# Minibinder designs against a histidine phosphatase family protein

The target is a histidine phosphatase family protein from Betaproteobacteria, possibly one domain of it.

Target sequence: MAKQKRILLVRHGETDWNRTERIQGMEDIPLNALGLAQAEAVAIEIAKWVRGDAALVCSDLVRTRETAKPIIETTGLAVRYDARLRERHFGVLQGKTYTEWREMDAEGARRHAEGDQDYGPEGGETAREFYLRCVNAITDLAIACDEPTLLIVTHGGVVSSMYRHSQGIGAMGARTWSVPNCSISEWRFDGANFYCDRIGDDTFLQEALDEVDAK

Starting binder, the first reference: QSSREFYLAMFERALELAEFYLEEFEQRERERENDDDGDADNRYERKYRQTMALLRRLERRLLALIAQQ

Predicted structure:
């Protein structure tokens, strides 16, 4: 029986640009009030499973740093920052809403929604480039990790890329799953393959948000 | 006094979020009649519920601070 590592990906908490459906990409937008509360709640949930036998790696954008902060405080884990874990660069679309995108470039928005791997906005990454960056980065981290658990704080597109990889979907095709803010996604890694146990699990948030005051 | 001011500001922001998500949830529910595929949750309903949990927490903290006077 091969030893397996547990890979946990946390999507950052809510920002005001999430709320208003505005494309963030690599723009450095902070958490809003709900996002900060979500970060505290997910830290409580993570602490139930993580006892210091984990490595913590975080995207270097402010929204992921702010999400990781309560996790660091509750677990005591040292954090590493890795820019390869950033959200997809959306180039000229950064700062536009999805509605504005559809109005200004309906064909580009259609290609994106359908998962056209060769589509990328001007100055941004194609879906294929982004997918490969995510898969390569997380695979490198998983292989290099000496702990039984690798915990990553990152973005929705990065979580989706790992899900695509583990399901054999690849960079092409429309997304049919959900990755809510501060959801937990989980894989087992055997040194070669990722096996997904859950994607976008936020079922704990309602109770955990109430429990933040219990201490 | 600064703790009270902090929680009041957070409460006001959370109220704005709750109003936003309640309106969006109600609007999307009215529109779902033609697109209902049996999903257990939608993101606006989940966000509304999470925001209401945050409001209850902030209210408890504010009431506790008032009781200390």
């Amino acid at each position: 029986m091969a030893k397996q590592k547990r890979i946990l990906l946390v999507r950052h908490g809510e920002t005001d640009w999430n709320r208003t459906e505005r494309i963030q990409g690599m723009e450095d937008i902070p958490l809003n009030a709900l996002g900060l509360a979500q970060a505290e709640a997910v830290a409580i949930e993570i602490a139930k499973w993580v006892r210091g036998d984990a490595a913590l790696v975080c995207s270097d954008l402010v929204r992921t740093r702010e999400t990781a902060k309560p996790i660091i405080e509750t677990t005591g884990l040292a954090v590493r920052y890795d820019a390869r874990l950033r959200e997809r660069h959306f180039g000229v679309l950064q700062g536009k809403t999805y509605t504005e995108w559809r109005e200004m470039d309906a064909e580009g928005a259609r290609r994106h929604a359908e998962g056209d791997q060769d589509y990328g906005p001007e100055g941004g990454e194609t879906a294929r480039e982004f997918y490969l960056r995510c898969v390569n980065a997380i695979t490198d981290l998983a292989i290099a990790c000496d702990e039984p658990t690798l915990l990553i704080v990152t973005h929705g597109g990065v979580v989706s890329s790992m899900y695509r990889h583990s399901q054999g979907i690849g960079a092409m095709g429309a997304r049919t799953w959900s990755v809510p803010n501060c959801s937990i996604s989980e894989w087992r890694f055997d040194g070669a393959n990722f096996y997904c146990d859950r994607i976008g699990d936020d079922t704990f948030l309602q109770e955990a948000l109430d429990e933040v005051d219990a201490k | 006094q600064s703790s009270r001011e902090f929680y009041l500001a957070m409460f006001e922001r959370a109220l704005e979020l709750a109003e936003f998500y309640l309106e969006e949830f109600e609007q999307r529910e009215r529109e779902r009649e033609n697109d209902d595929d049996g999903d257990a949750d939608n993101r606006y309903e989940r966000k509304y519920r999470q925001t209401m949990a945050l409001l209850r927490r902030l209210e408890r903290r504010l009431l506790a601070l008032i009781a200390q006077q």

Every structure and every outcome described here was computed; no binder was made or tested, so all effects on binding are predictions.

1. Once Q50K/R56W/R61Q was made, the binder was predicted to grip the target more loosely than the reference did. All three positions lie on the binder's second helix. In the reference, Q50 hydrogen-bonded to target Q38 and rested against target L205 and L209, while R56 and R61 formed salt bridges with target D210 and D213. No reliable placement was predicted for the new side chains, so their contacts are unknown. A likely factor is charge: neither tryptophan nor glutamine can replace an arginine's positive charge opposite an aspartate. The three swaps came together, so the loss cannot be assigned to one of them. The starting binder stayed as the reference.

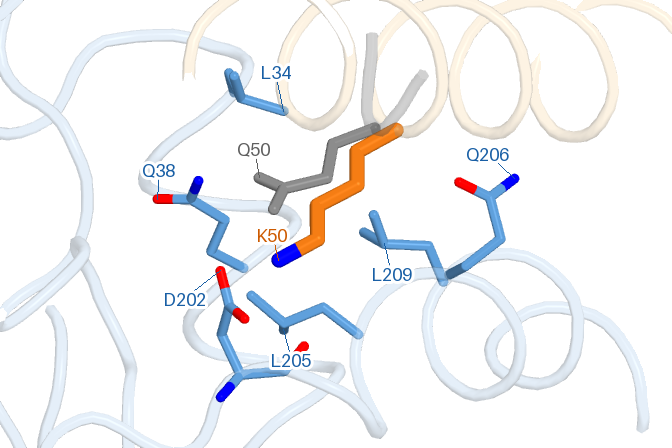
Q50K, with the old side chain in gray, the new one in orange and target residues L34, Q38, D202, L205, Q206 and L209 in blue, the variant being laid onto the earlier design's pose. Dashes in these pictures mark polar contacts in a single prediction; the text goes by what most predictions agree on, which may be fewer bonds.

2. With R43I/K47N in the binder, predicted binding to the target went down. These two residues sit near the start of the second helix. R43 had formed a salt bridge with target E21; K47 had formed one with target E14 and a hydrogen bond to target N181. The model did not settle on a dependable position for either replacement. Both swaps removed a positive charge facing a target glutamate, which probably contributed to the loss, though the design does not show which removal mattered more. The reference was unchanged.

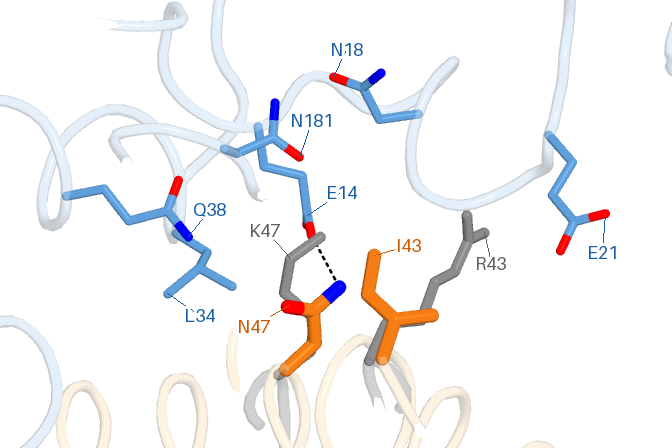
K47N and R43I, with target residues E14, N18, E21, L34, Q38 and N181.

3. Computed F20Y/K47Q/A53R vs. the reference: negative for binding. F20, on the first helix, had lain against target R19. On the second helix, K47 had its salt bridge to target E14 and its hydrogen bond to target N181, and A53 had made a small nonpolar contact with target L209. What the new side chains touched could not be predicted with any assurance. Glutamine is polar but uncharged, so Q47 could not have kept the salt bridge to E14, a plausible part of the cost. Adding a hydroxyl at position 20 and a long charged chain at position 53 may also have mattered, but nothing here separates the three. The starting binder remained the reference.

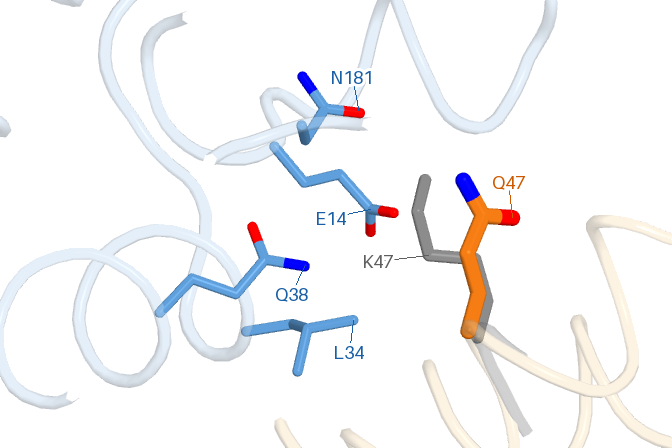
K47Q, with target residues E14, L34, Q38 and N181, the variant being laid onto the earlier design's pose.

4. Under R13Y/R61I, binding to the target was predicted to be worse. R13, on the first helix, had paired with target D16, and R61, toward the end of the second helix, had paired with target D213. The modelled position of the variant was too uncertain to give new contacts. Tyrosine and isoleucine are both uncharged at this kind of site, so neither could have kept a salt bridge to an aspartate, and that probably explains some of the drop. How much each position contributed stays open. The reference did not change.

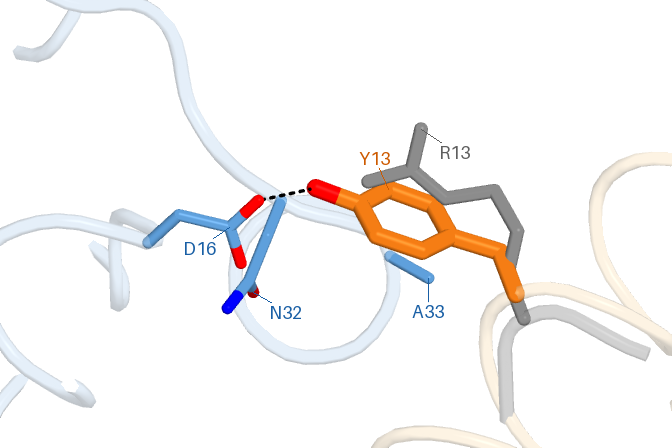
R13Y, with target residues D16, N32 and A33.

5. Under the R57L/R61K variant, interaction with the target was predicted to be strongly favoured. Both positions are on the second helix. R57 had formed a salt bridge with target E40 and touched target V212, while R61 had paired with target D213. In the new model the binder shifted: L57 lay against target E40, A41 and I44, and K61 formed its own salt bridge with E40. On the first helix, Y7 gained a hydrogen bond to E40 and M10 gained contact with target L36. There were costs too, as Y44 lost a hydrogen bond to target E21, K47 lost the one to N181, and Q50 lost its contact with L209. A reasonable inference is that leucine suited the nonpolar A41 and I44 while K61 kept a positive charge beside E40. The swaps were not tested apart, so they share the credit. This design became the reference.

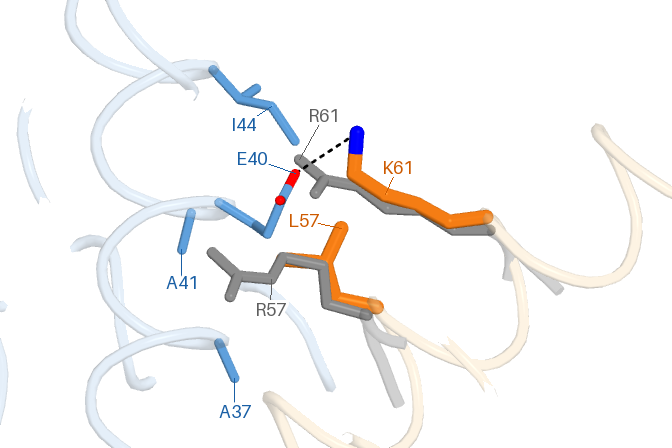
R57L and R61K, with target residues A37, E40, A41 and I44, the old binder being laid onto the new pose.

6. After Y21F/R46L, the predicted affinity for the target was much lower. Y21, on the first helix, had hydrogen-bonded to target E14 and rested against target R19. R46, on the second helix, had formed a salt bridge with target D202. The variant's contacts could not be modelled reliably. Phenylalanine lacks tyrosine's hydroxyl and leucine lacks arginine's charge, so both polar links were probably lost. The design does not show which of them weighed more. The reference from design 5 was kept.

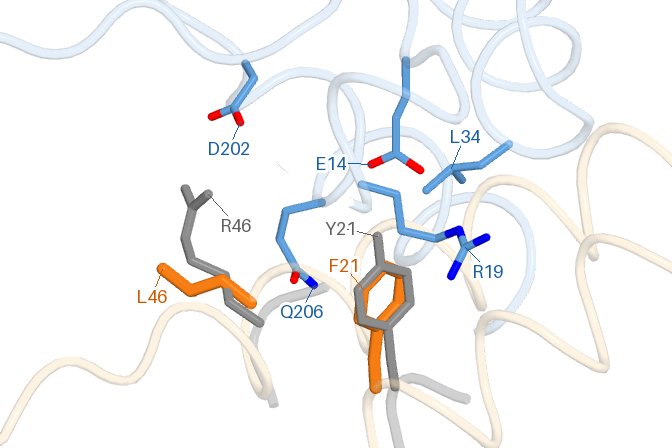
Y21F and R46L, with target residues E14, R19, L34, D202 and Q206.

7. Once T51N/M52L/L57W was made, the binder was predicted to grip the target far more loosely than the reference did. All three residues are on the second helix. T51 had rested against target L34, M52 had made only marginal contact with target L209, and L57 had covered target E40, A41 and I44. No trustworthy arrangement emerged for the replacements. Tryptophan is much larger than leucine and may have been too bulky for the space L57 occupied, but T51N and M52L changed at the same time, so this is only a possibility. The reference was kept.

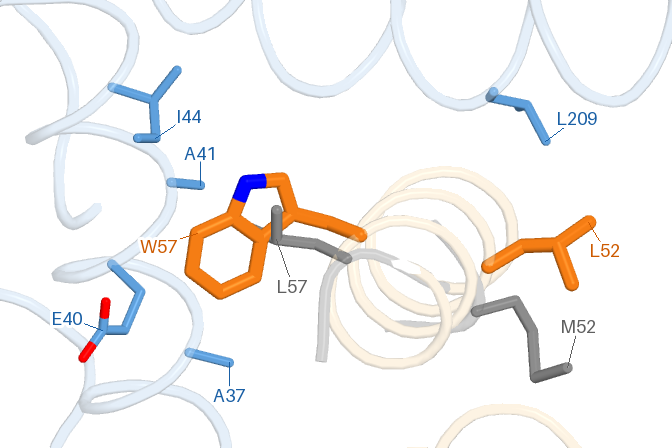
L57W and M52L, with target residues A37, E40, A41, I44 and L209.

8. With A9M/D39K/R46K in the binder, predicted binding to the target went up. Position 9 is on the first helix and position 39 in the loop between the helices; neither touched the target steadily before or after the change. Position 46, on the second helix, held its salt bridge to target D202, since lysine carries the same positive charge as arginine. The only other recorded difference was a loss: M10 no longer touched target A33. The contacts therefore do not explain the gain, and it cannot be credited to any one swap. This design became the reference.

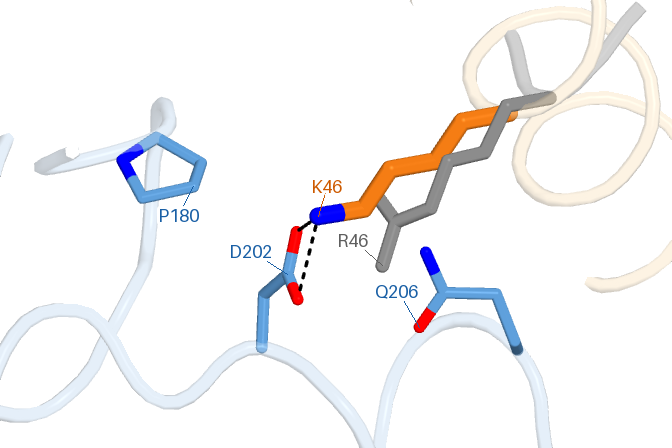
R46K, with target residues P180, D202 and Q206.

9. Computed L17I/A53S vs. the reference: positive for binding. On the first helix, L17 had rested against target N32, A33 and L34; I17 kept all three and added target R19. On the second helix, A53 had touched target Q206. S53 instead touched target L209, and its side chain hydrogen-bonded to the backbone of target L205 and L209. The likeliest reading is that serine's small polar side chain added hydrogen bonds without needing much room. The isoleucine may have helped as well, and the two effects were not separated. This design became the reference.

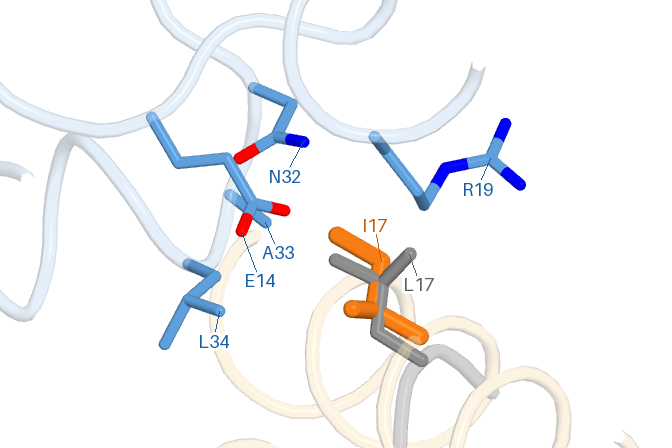
L17I, with target residues E14, R19, N32, A33 and L34.

10. Under T51Y/E59A/L63A, binding to the target was predicted to be far worse. Of these three positions on the second helix, only T51 had a steady contact with the target, resting against L34. E59 and L63 had none. The variant could not be placed with confidence, so it is unknown what Y51 touched. Tyrosine is far larger than threonine, and crowding at this contact is a plausible cause, though the other two swaps may have affected the binder itself. The reference from design 9 stayed.

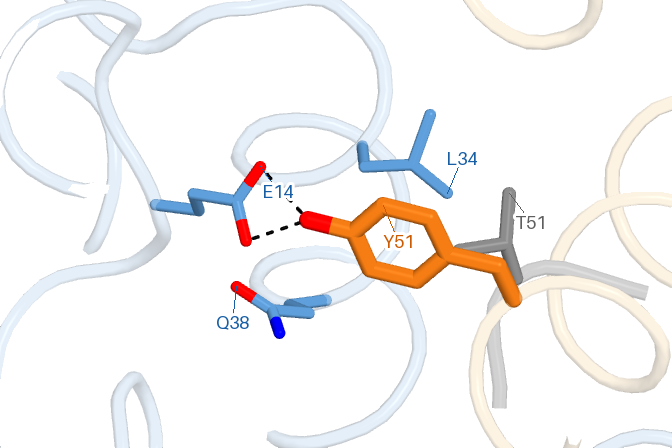
T51Y, with target residues E14, L34 and Q38.

11. Under the F20L/R56Q/L57F variant, interaction with the target was predicted to be strongly disfavoured. On the first helix, F20 had lain against target R19, and L20 kept only a trace of that contact. On the second helix, R56 had rested against target L209 and V212, whereas Q56 only grazed A208 and L209. F57 still covered target E40 and A41 and also reached I44, so lost contact at position 57 does not explain the result. Elsewhere I17 lost A33, Y44 lost its hydrogen bond to E21, and K61 lost its packing on E40, against small gains by S53 on Q206 and L54 on L34. The shorter or non-aromatic side chains at 20 and 56 may have given up useful surface, but the three swaps cannot be ranked. The reference stayed.

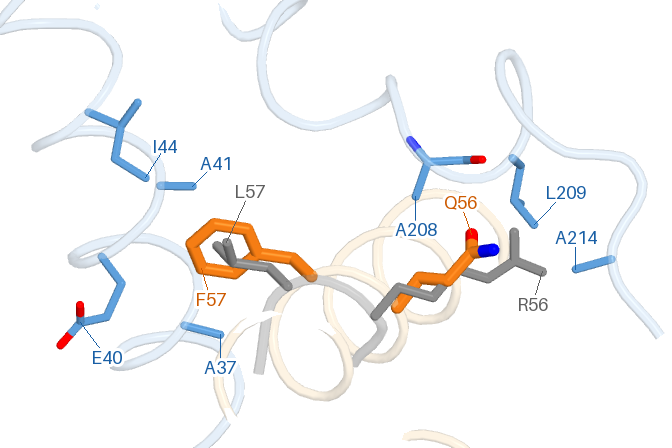
L57F and R56Q, with target residues A37, E40, A41, I44, A208, L209 and A214.

12. After M10E/R56Y, the predicted affinity for the target was much lower. M10, on the first helix, had rested against target L36 and A37; E10 only skimmed A33 and L36. On the second helix, Y56 kept the contacts R56 had made with target L209 and V212. The binder's Y7 lost both its hydrogen bond to target E40 and its packing there, and K61 lost its packing on E40. A charged glutamate probably suited the nonpolar L36 and A37 poorly, although a contribution from R56Y cannot be excluded. The reference stayed.

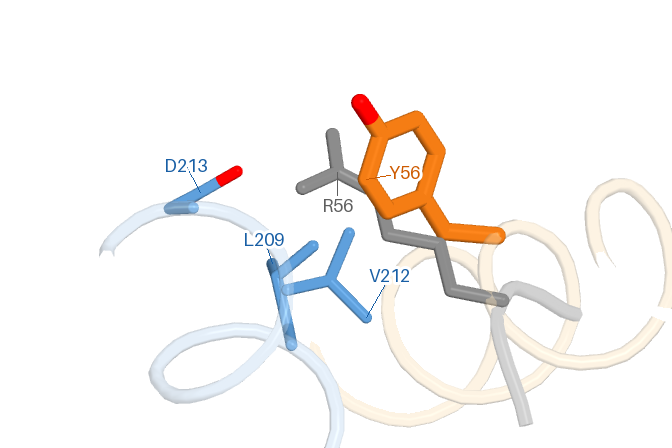
R56Y, with target residues L209, V212 and D213.

13. Once Q27E/L58F/A64R was made, the binder was predicted to grip the target more loosely than the reference did. Q27, on the first helix, and A64, on the second, had no steady contact with the target, and neither did their replacements. L58, on the second helix, had rested against target A37; F58 kept that and added L36. Binder R60 also gained a salt bridge with target D213. Against this, Y7 lost its contacts with target E40 and M10 lost L36. Perhaps the larger phenylalanine displaced M10 from L36, but the other swaps leave that unsettled. The reference stayed.

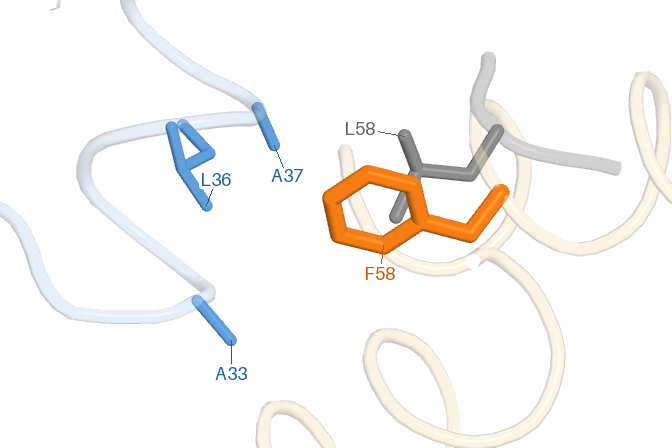
L58F, with target residues A33, L36 and A37.

14. With E31Q/L63A in the binder, predicted binding to the target stayed about level. E31 is near the end of the first helix and L63 near the end of the second. Neither touched the target steadily before or after, which fits the flat result. L63A had also been part of design 10, so this result makes it a less likely main cause of the large loss there. The reference stayed.

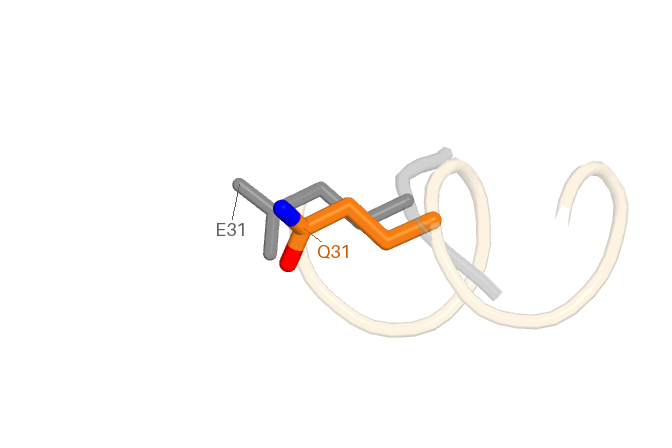
E31Q, with no target residue close enough to be drawn.

15. Computed Q27E/T51Y vs. the reference: strongly negative for binding. Q27, on the first helix, had no steady contact with the target, while T51, on the second, rested against target L34. The variant's own contacts could not be modelled dependably. T51Y had appeared in design 10 beside different swaps, again with a large predicted loss, so tyrosine's size at this position is the likelier problem. Q27E had also been present in design 13, where the loss was smaller, but T51Y was never tried alone. The reference stayed.

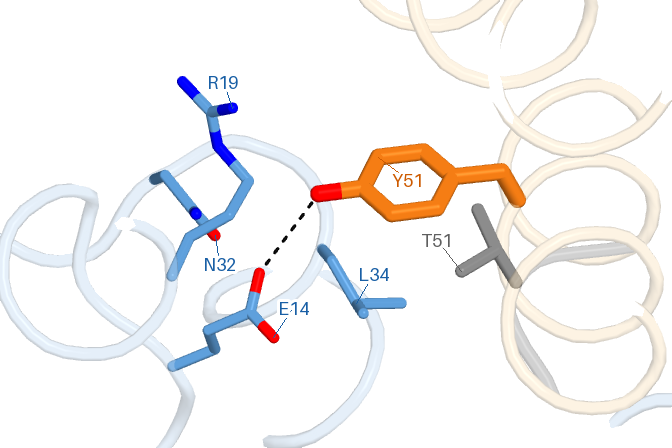
T51Y, with target residues E14, R19, N32 and L34.

The overall best was therefore design 9, predicted to bind far better than the starting binder. It carries A9M, L17I, D39K, R46K, A53S, R57L and R61K.

Final binder: QSSREFYLMMFERALEIAEFYLEEFEQRERERENDDDGKADNRYEKKYRQTMSLLRLLERKLLALIAQQ

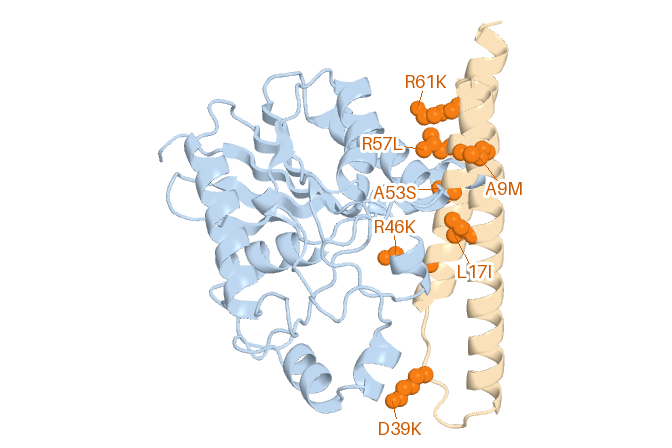
The whole final complex, with the target in pale blue, the binder in pale orange, and the side chains that differ from the start as orange spheres.

What this target wants, as far as the predictions show, is a nonpolar core edged with positive charge. The predictions favor nonpolar side chains where the binder meets target L34, L36, A37, A41 and I44: M10, I17, L54, L57 and L58. Leucine is the safest choice at 57, since designs with tryptophan or phenylalanine there did much worse, though always alongside other swaps. A glutamate at 10 is best avoided.

Around that core, the predictions favor lysine or arginine facing the target's acidic residues: R43 for E21, K46 for D202, K47 for E14 and K61 for E40. Designs that put uncharged side chains at these positions all fell, again never one swap at a time. Y21 is worth keeping for its hydrogen bond to E14 and its contact with R19, and F20 for its contact with R19.

Where the second helix runs close to the target, small side chains look best. Threonine at 51 is the firmest case, because both designs with tyrosine there lost heavily, and the one with asparagine did too. Serine at 53 offers hydrogen bonds to the target's backbone, while arginine there was part of a weaker design. At 56, arginine is the cautious choice: tryptophan, glutamine and tyrosine all appeared in losing designs, but the cause was never isolated. Positions that do not touch the target, such as 31 and 63, appear more tolerant, although the unexplained gain in design 8 shows that contacts do not tell the whole story.